Shaping an antibody against a glutaredoxin domain-containing protein

A glutamine in a loop of the target, a glutaredoxin domain-containing protein, sits among aromatic side chains from both chains of an antibody Fv. Every structure here is computed, and every verdict on binding is a prediction from scoring a modelled interface, not a measurement.

Target: MKVEIYGKENCPHCKNAVQLCEMRGLEYYYYDVSDQETGMELITELTNRIGTRPKSVPQIFIDNQHVGGYTQFHCALDAARNM

Starting antibody: VH: QVQLVQSGAEVKKPGASVKVSCKASGYTLTDYKIHWVRQAPGQGLEWMGYIDPETGKTKYNEKFRGKATMTSDTSASTAYMELSSLRSDDTAVYYCARFDFIIWVLDYWGQGTTVTVSS VL: DIVMTQSPSTLSASVGDRVTITCKASQDVKIFLAWYQQKPGKAPKLLISDATSLQSGVPSRFSGSGSGTEFTLTISSLQPDDFATYFCQQLYGLPYTFGQGTKLEIK

Numbering runs sequentially along each chain. Antibody residues are marked heavy-chain or light-chain, and the rest, including that glutamine, Gln36, belong to the target. Each trial alters the template, the best design so far, which at first is the starting antibody.

Light-chain Phe32 in CDR-L1 rests against Met40, and light-chain Leu94 in CDR-L3 grazes Gln36 and Glu37. What comes of changing Phe32 to Tyr and Leu94 to Phe?

Prediction: The pair scores below the template. No reliable pose emerges, so contacts cannot explain the result. Both changes add bulk, and either could be responsible.

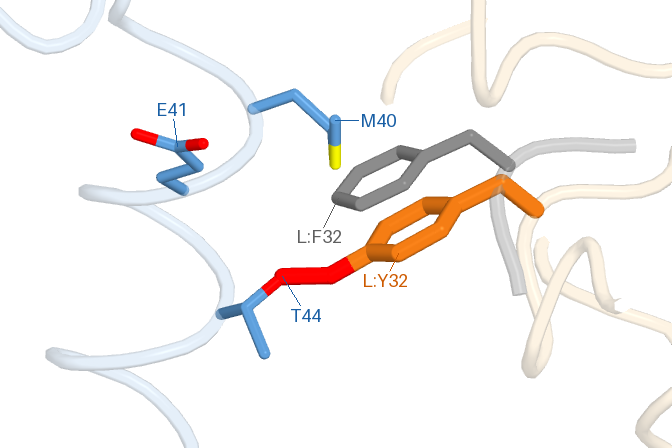
Light-chain Phe32 to Tyr, with the old side chain gray, the new one orange, and target Met40, Glu41 and Thr44 blue. Only one of the repeated predictions is pictured each time, with dashes for its possible hydrogen bonds; the text follows the consensus of the predictions, so the two can differ.

Heavy-chain Phe99 in CDR-H3 lies against Gln36. How does Phe99 to Tyr fare alongside light-chain Leu94 to Ile, at the fringe of Gln36 and Glu37?

Prediction: This variant also scores below the template. Its placement on the target is uncertain, and the added hydroxyl cannot be judged apart from the altered branching.

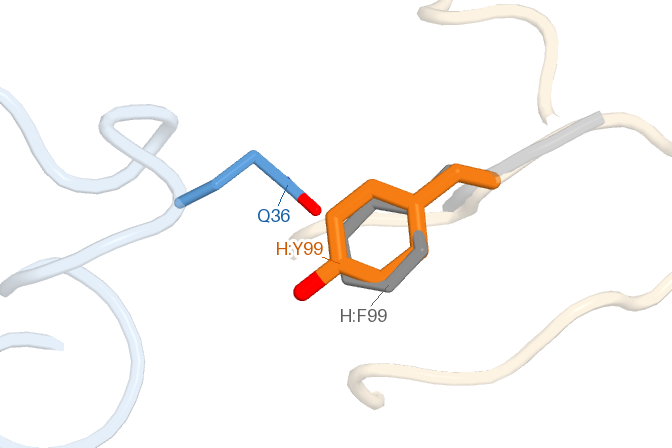
Heavy-chain Phe99 to Tyr near target Gln36, overlaid on the template's pose.

What if the ring against Gln36 is replaced on its own, by heavy-chain Phe99 to Gln?

Prediction: Glutamine scores below phenylalanine, with no dependable pose to inspect. Two amides could in principle hydrogen bond, but Gln36 may be better served by a flat, rigid surface than by a flexible polar partner.

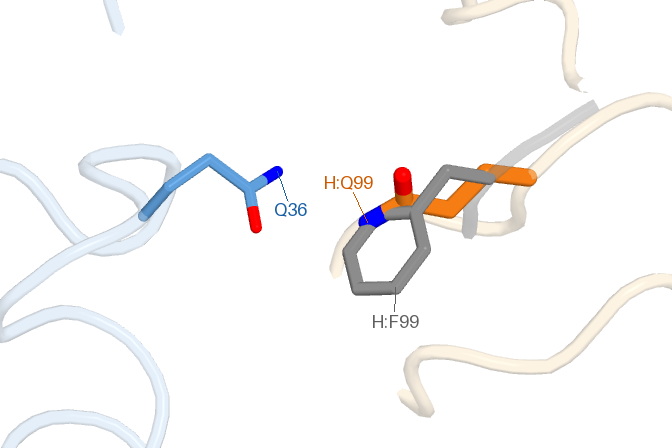
Heavy-chain Phe99 to Gln, with target Gln36.

Heavy-chain Thr55 in CDR-H2 has no consistent target contact. Heavy-chain Ile102 in CDR-H3 touches Lys55 and Ser56, and its backbone hydrogen bonds to Arg53. What follows from Thr55 to Asn with Ile102 to Leu?

Prediction: The design scores far above the template, and both changes are carried forward. Heavy-chain Asn55 hydrogen bonds to Glu9, while heavy-chain Leu102 keeps the backbone bond but lacks the earlier packing in this model. Heavy-chain Thr30 gains a hydrogen bond to Asn10, and heavy-chain Asp52 comes close to Glu9 despite their shared negative charge. Asparagine's longer reach may help secure this target loop, though the trial isolates neither change.

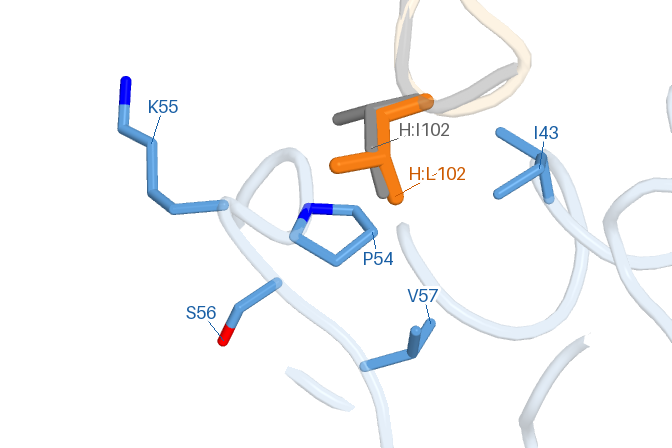
Heavy-chain Ile102 to Leu, with target Ile43, Pro54, Lys55, Ser56 and Val57.

Next along CDR-H3, heavy-chain Ile103 also bonds to Arg53 through its backbone. What does Ile103 to Glu do?

Prediction: It scores above the template and is kept. The backbone bond persists and no new contact appears, so the contacts leave the gain unexplained. An acid may simply suit the surroundings of positively charged Arg53 better than a hydrocarbon does.

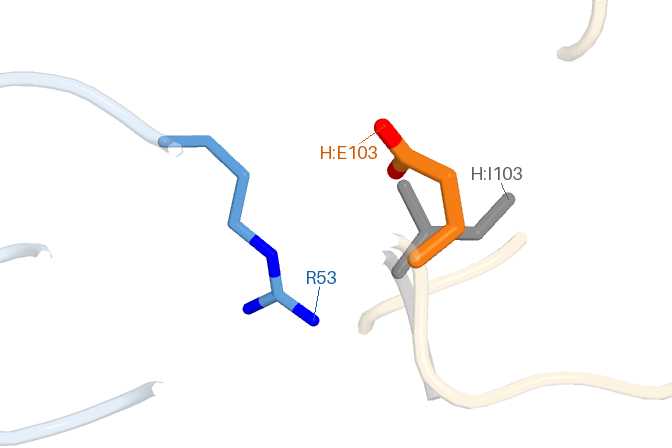
Heavy-chain Ile103 to Glu beside target Arg53.

Light-chain Tyr96 in CDR-L3 hydrogen bonds to Gln36. How does Tyr96 to Leu compare?

Prediction: Leucine scores far below tyrosine and makes no lasting contact with the target. Being shorter and without a hydroxyl, it probably leaves the glutamine short of a polar partner.

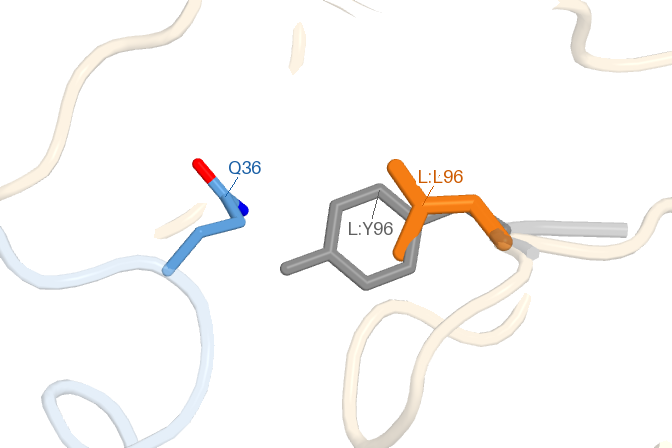
Light-chain Tyr96 to Leu, with target Gln36.

Light-chain Asp50 in CDR-L2 forms a salt bridge with Arg53. What happens when the acid is lengthened, by Asp50 to Glu?

Prediction: The longer acid scores below the template. It retains the salt bridge and adds packing against Arg53, but hydrogen bonds disappear from heavy-chain Glu54 to Asn10 and from the heavy-chain Glu103 backbone to Arg53. The extra methylene may nudge the arginine away from its fit with CDR-H3.

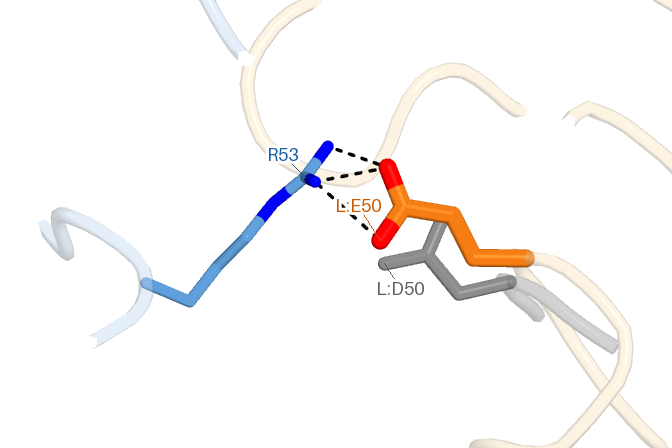
Light-chain Asp50 to Glu beside target Arg53.

Heavy-chain Glu103 holds Arg53 by a backbone hydrogen bond. What happens when this acid is shortened, by Glu103 to Asp?

Prediction: The variant scores below the template. The backbone bond survives, so the contacts offer no explanation. Since glutamate is favored over both isoleucine and aspartate, reach or loop conformation probably matters along with charge.

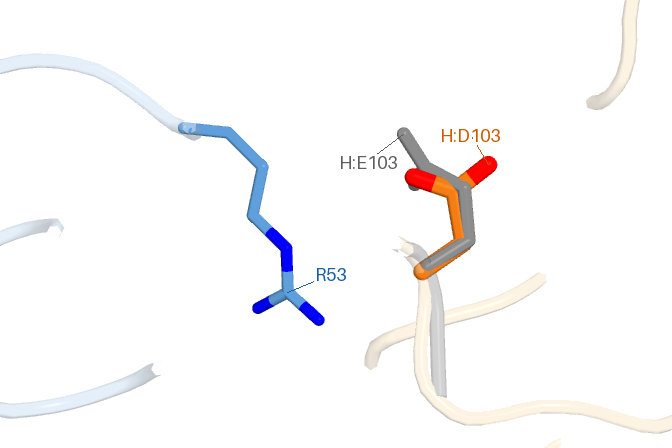
Heavy-chain Glu103 to Asp beside target Arg53.

Heavy-chain Trp104 in CDR-H3 spreads across Gln36 and the helix residues Gly39 and Met40. What is the effect of Trp104 to Gln?

Prediction: The result scores far below the template. Of those three partners the new side chain reaches only Met40, and heavy-chain Glu103 loses its backbone bond to Arg53. Glycine has no side chain, so it likely leaves a hollow that a broad indole covers and a slender glutamine cannot.

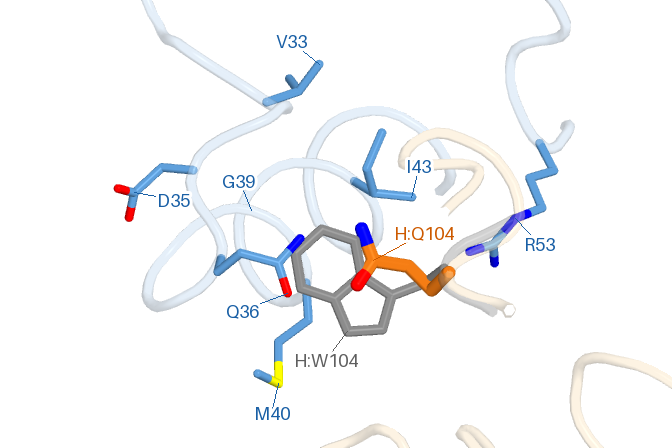
Heavy-chain Trp104 to Gln, with target residues including Gln36, Gly39, Met40 and Arg53.

Heavy-chain Tyr50 in CDR-H2 presses on Gln36, as that tryptophan does. Where do heavy-chain Tyr50 to Gln and Trp104 to His leave the design?

Prediction: Together they score far below the template, and the complex cannot be modelled with confidence. Shrinking two walls around Gln36 plausibly loosens its enclosure, but each change's share is unknown.

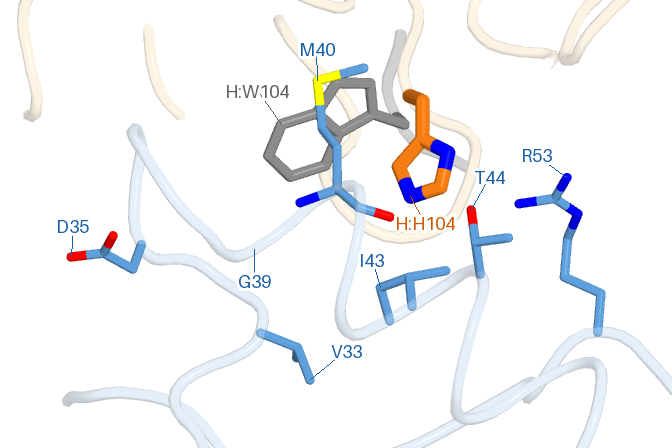
Heavy-chain Trp104 to His, with target residues including Gly39, Met40 and Ile43.

What about heavy-chain Trp104 to Phe alone, offering Gln36, Gly39 and Met40 a different aromatic ring?

Prediction: Phenylalanine scores far below tryptophan and yields no trustworthy pose. Taken with the glutamine result, this suggests that the position depends on the size and shape of the indole, and that aromatic character is not enough.

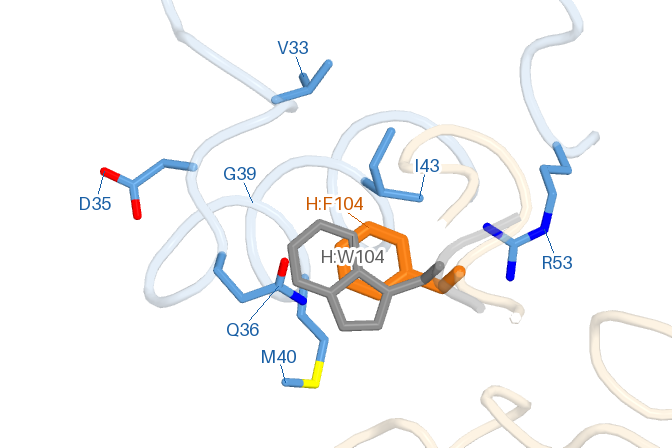
Heavy-chain Trp104 to Phe, with target residues including Gln36, Gly39 and Met40.

Heavy-chain His35 in CDR-H1 hydrogen bonds to Gln36 in the starting model but only brushes it in the present template. How does His35 to Pro turn out?

Prediction: With proline, the design scores far below the template. The position has no stable target contact, and heavy-chain Glu54 shifts its hydrogen bond to the backbone of Asn10. These small differences hardly explain so large a drop. Proline lacks a backbone NH and may distort the strand supporting the binding loops.

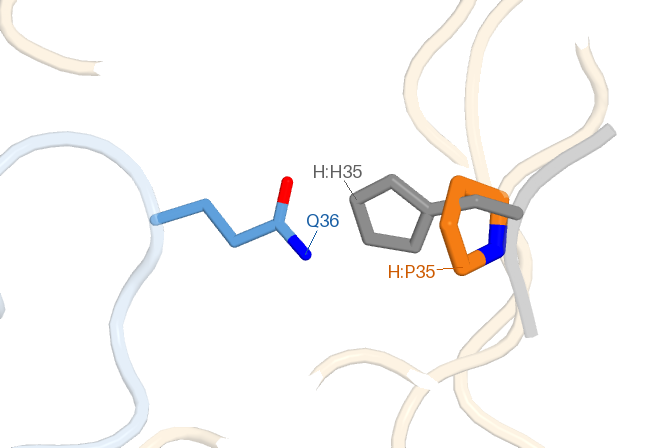
Heavy-chain His35 to Pro, with target Gln36.

Heavy-chain Glu54 in CDR-H2 lies against Glu9 and Asn10 and hydrogen bonds to the latter. What does Glu54 to Tyr bring?

Prediction: Tyrosine scores above glutamate and joins the template. It touches both target residues without making that hydrogen bond. The likely benefit is that a broad neutral ring covers the loop while removing a negative charge from beside Glu9.

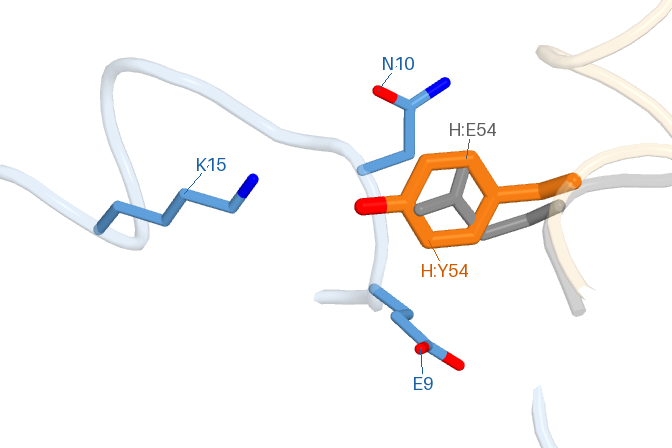
Heavy-chain Glu54 to Tyr, with target Glu9, Asn10 and Lys15.

Heavy-chain Phe99 still leans on Gln36, and light-chain Asp50 still pairs with Arg53. How do Phe99 to Leu and Asp50 to Leu fare together?

Prediction: The combination scores far below the template. Each leucine only skims the old partner. Heavy-chain Glu103 trades its backbone bond to Arg53 for a salt bridge, and heavy-chain Trp104 gains contact with Ile43, but hydrogen bonds from heavy-chain Thr30 to Asn10 and heavy-chain His35 to Gln36 are lost. The new contacts apparently fail to compensate, and neither change can be blamed alone.

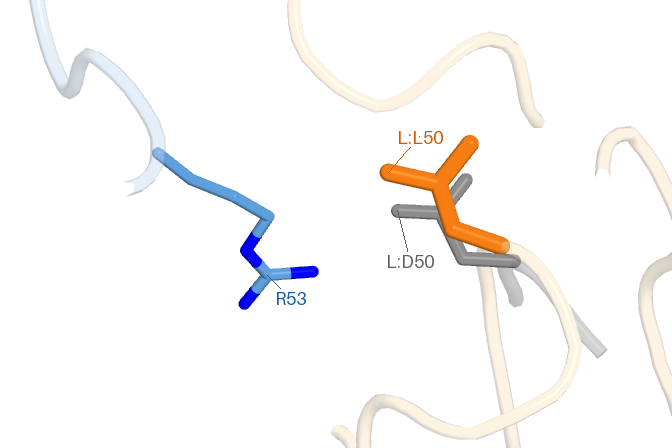
Light-chain Asp50 to Leu beside target Arg53.

Heavy-chain Tyr54 covers Glu9 and Asn10. What if a positive charge goes here, through Tyr54 to Lys?

Prediction: The lysine variant scores far below the template. It keeps both contacts and forms a salt bridge with Glu9, yet hydrogen bonds vanish from heavy-chain Thr30 to Asn10, heavy-chain His35 to Gln36, and light-chain Tyr92 to Glu41. An exposed salt bridge often gains little over contact with water, and this one may come at the cost of the wider fit.

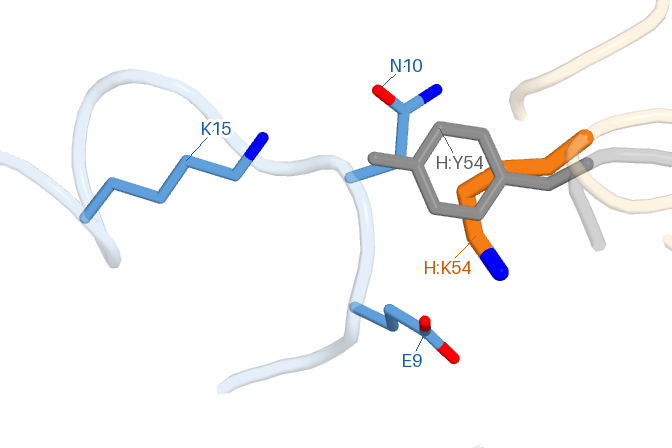
Heavy-chain Tyr54 to Lys, with target Glu9, Asn10 and Lys15.

Heavy-chain Tyr50 flanks Gln36. What results from Tyr50 to Asp?

Prediction: Aspartate scores far below tyrosine. It makes its own hydrogen bond to Gln36, but the glutamine loses its bond with heavy-chain His35 and its packing with heavy-chain Trp104. The ring probably holds Gln36 where these other partners can meet it.

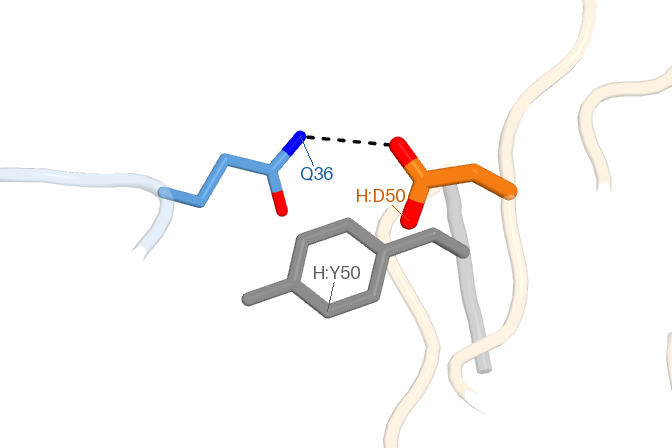
Heavy-chain Tyr50 to Asp, with target Gln36.

The best design overall carries heavy-chain Glu54 to Tyr, Thr55 to Asn, Ile102 to Leu and Ile103 to Glu. In predicted binding it scores far above the starting antibody.

Final antibody: VH: QVQLVQSGAEVKKPGASVKVSCKASGYTLTDYKIHWVRQAPGQGLEWMGYIDPYNGKTKYNEKFRGKATMTSDTSASTAYMELSSLRSDDTAVYYCARFDFLEWVLDYWGQGTTVTVSS VL: DIVMTQSPSTLSASVGDRVTITCKASQDVKIFLAWYQQKPGKAPKLLISDATSLQSGVPSRFSGSGSGTEFTLTISSLQPDDFATYFCQQLYGLPYTFGQGTKLEIK

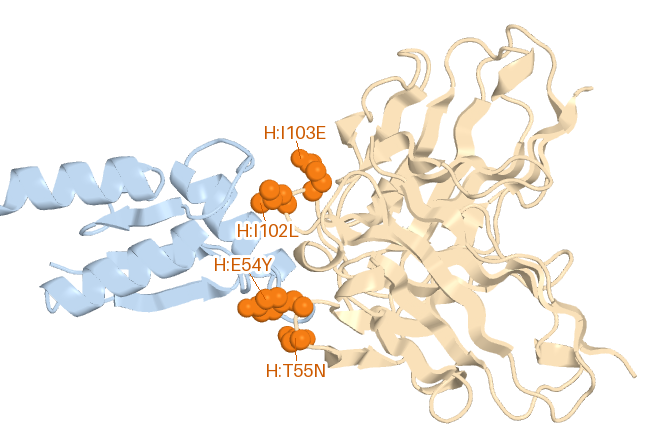
The final complex, with the target pale blue, the antibody pale orange, and side chains that differ from the start as orange spheres.

The predictions favor an aromatic enclosure around Gln36, built from heavy-chain Tyr50, Phe99 and Trp104, with hydrogen bonds from heavy-chain His35 and light-chain Tyr96. Around it, heavy-chain Phe101, never varied here, covers Lys8, Val33, Ser34 and Val57, while light-chain Phe32 and Tyr92 meet Met40.

At Arg53 they favor acids of particular lengths, the short light-chain Asp50 and the longer heavy-chain Glu103, together with backbone hydrogen bonds from heavy-chain Leu102 and Glu103. At Glu9 and Asn10 they favor the neutral ring of heavy-chain Tyr54 and the amide of heavy-chain Asn55, though the latter is tested only together with Leu102.

They weigh against smaller side chains around Gln36, proline at heavy-chain position 35, and either charge at heavy-chain position 54. On this surface, a new hydrogen bond or salt bridge is predicted to be a poor trade when established contacts are lost with it.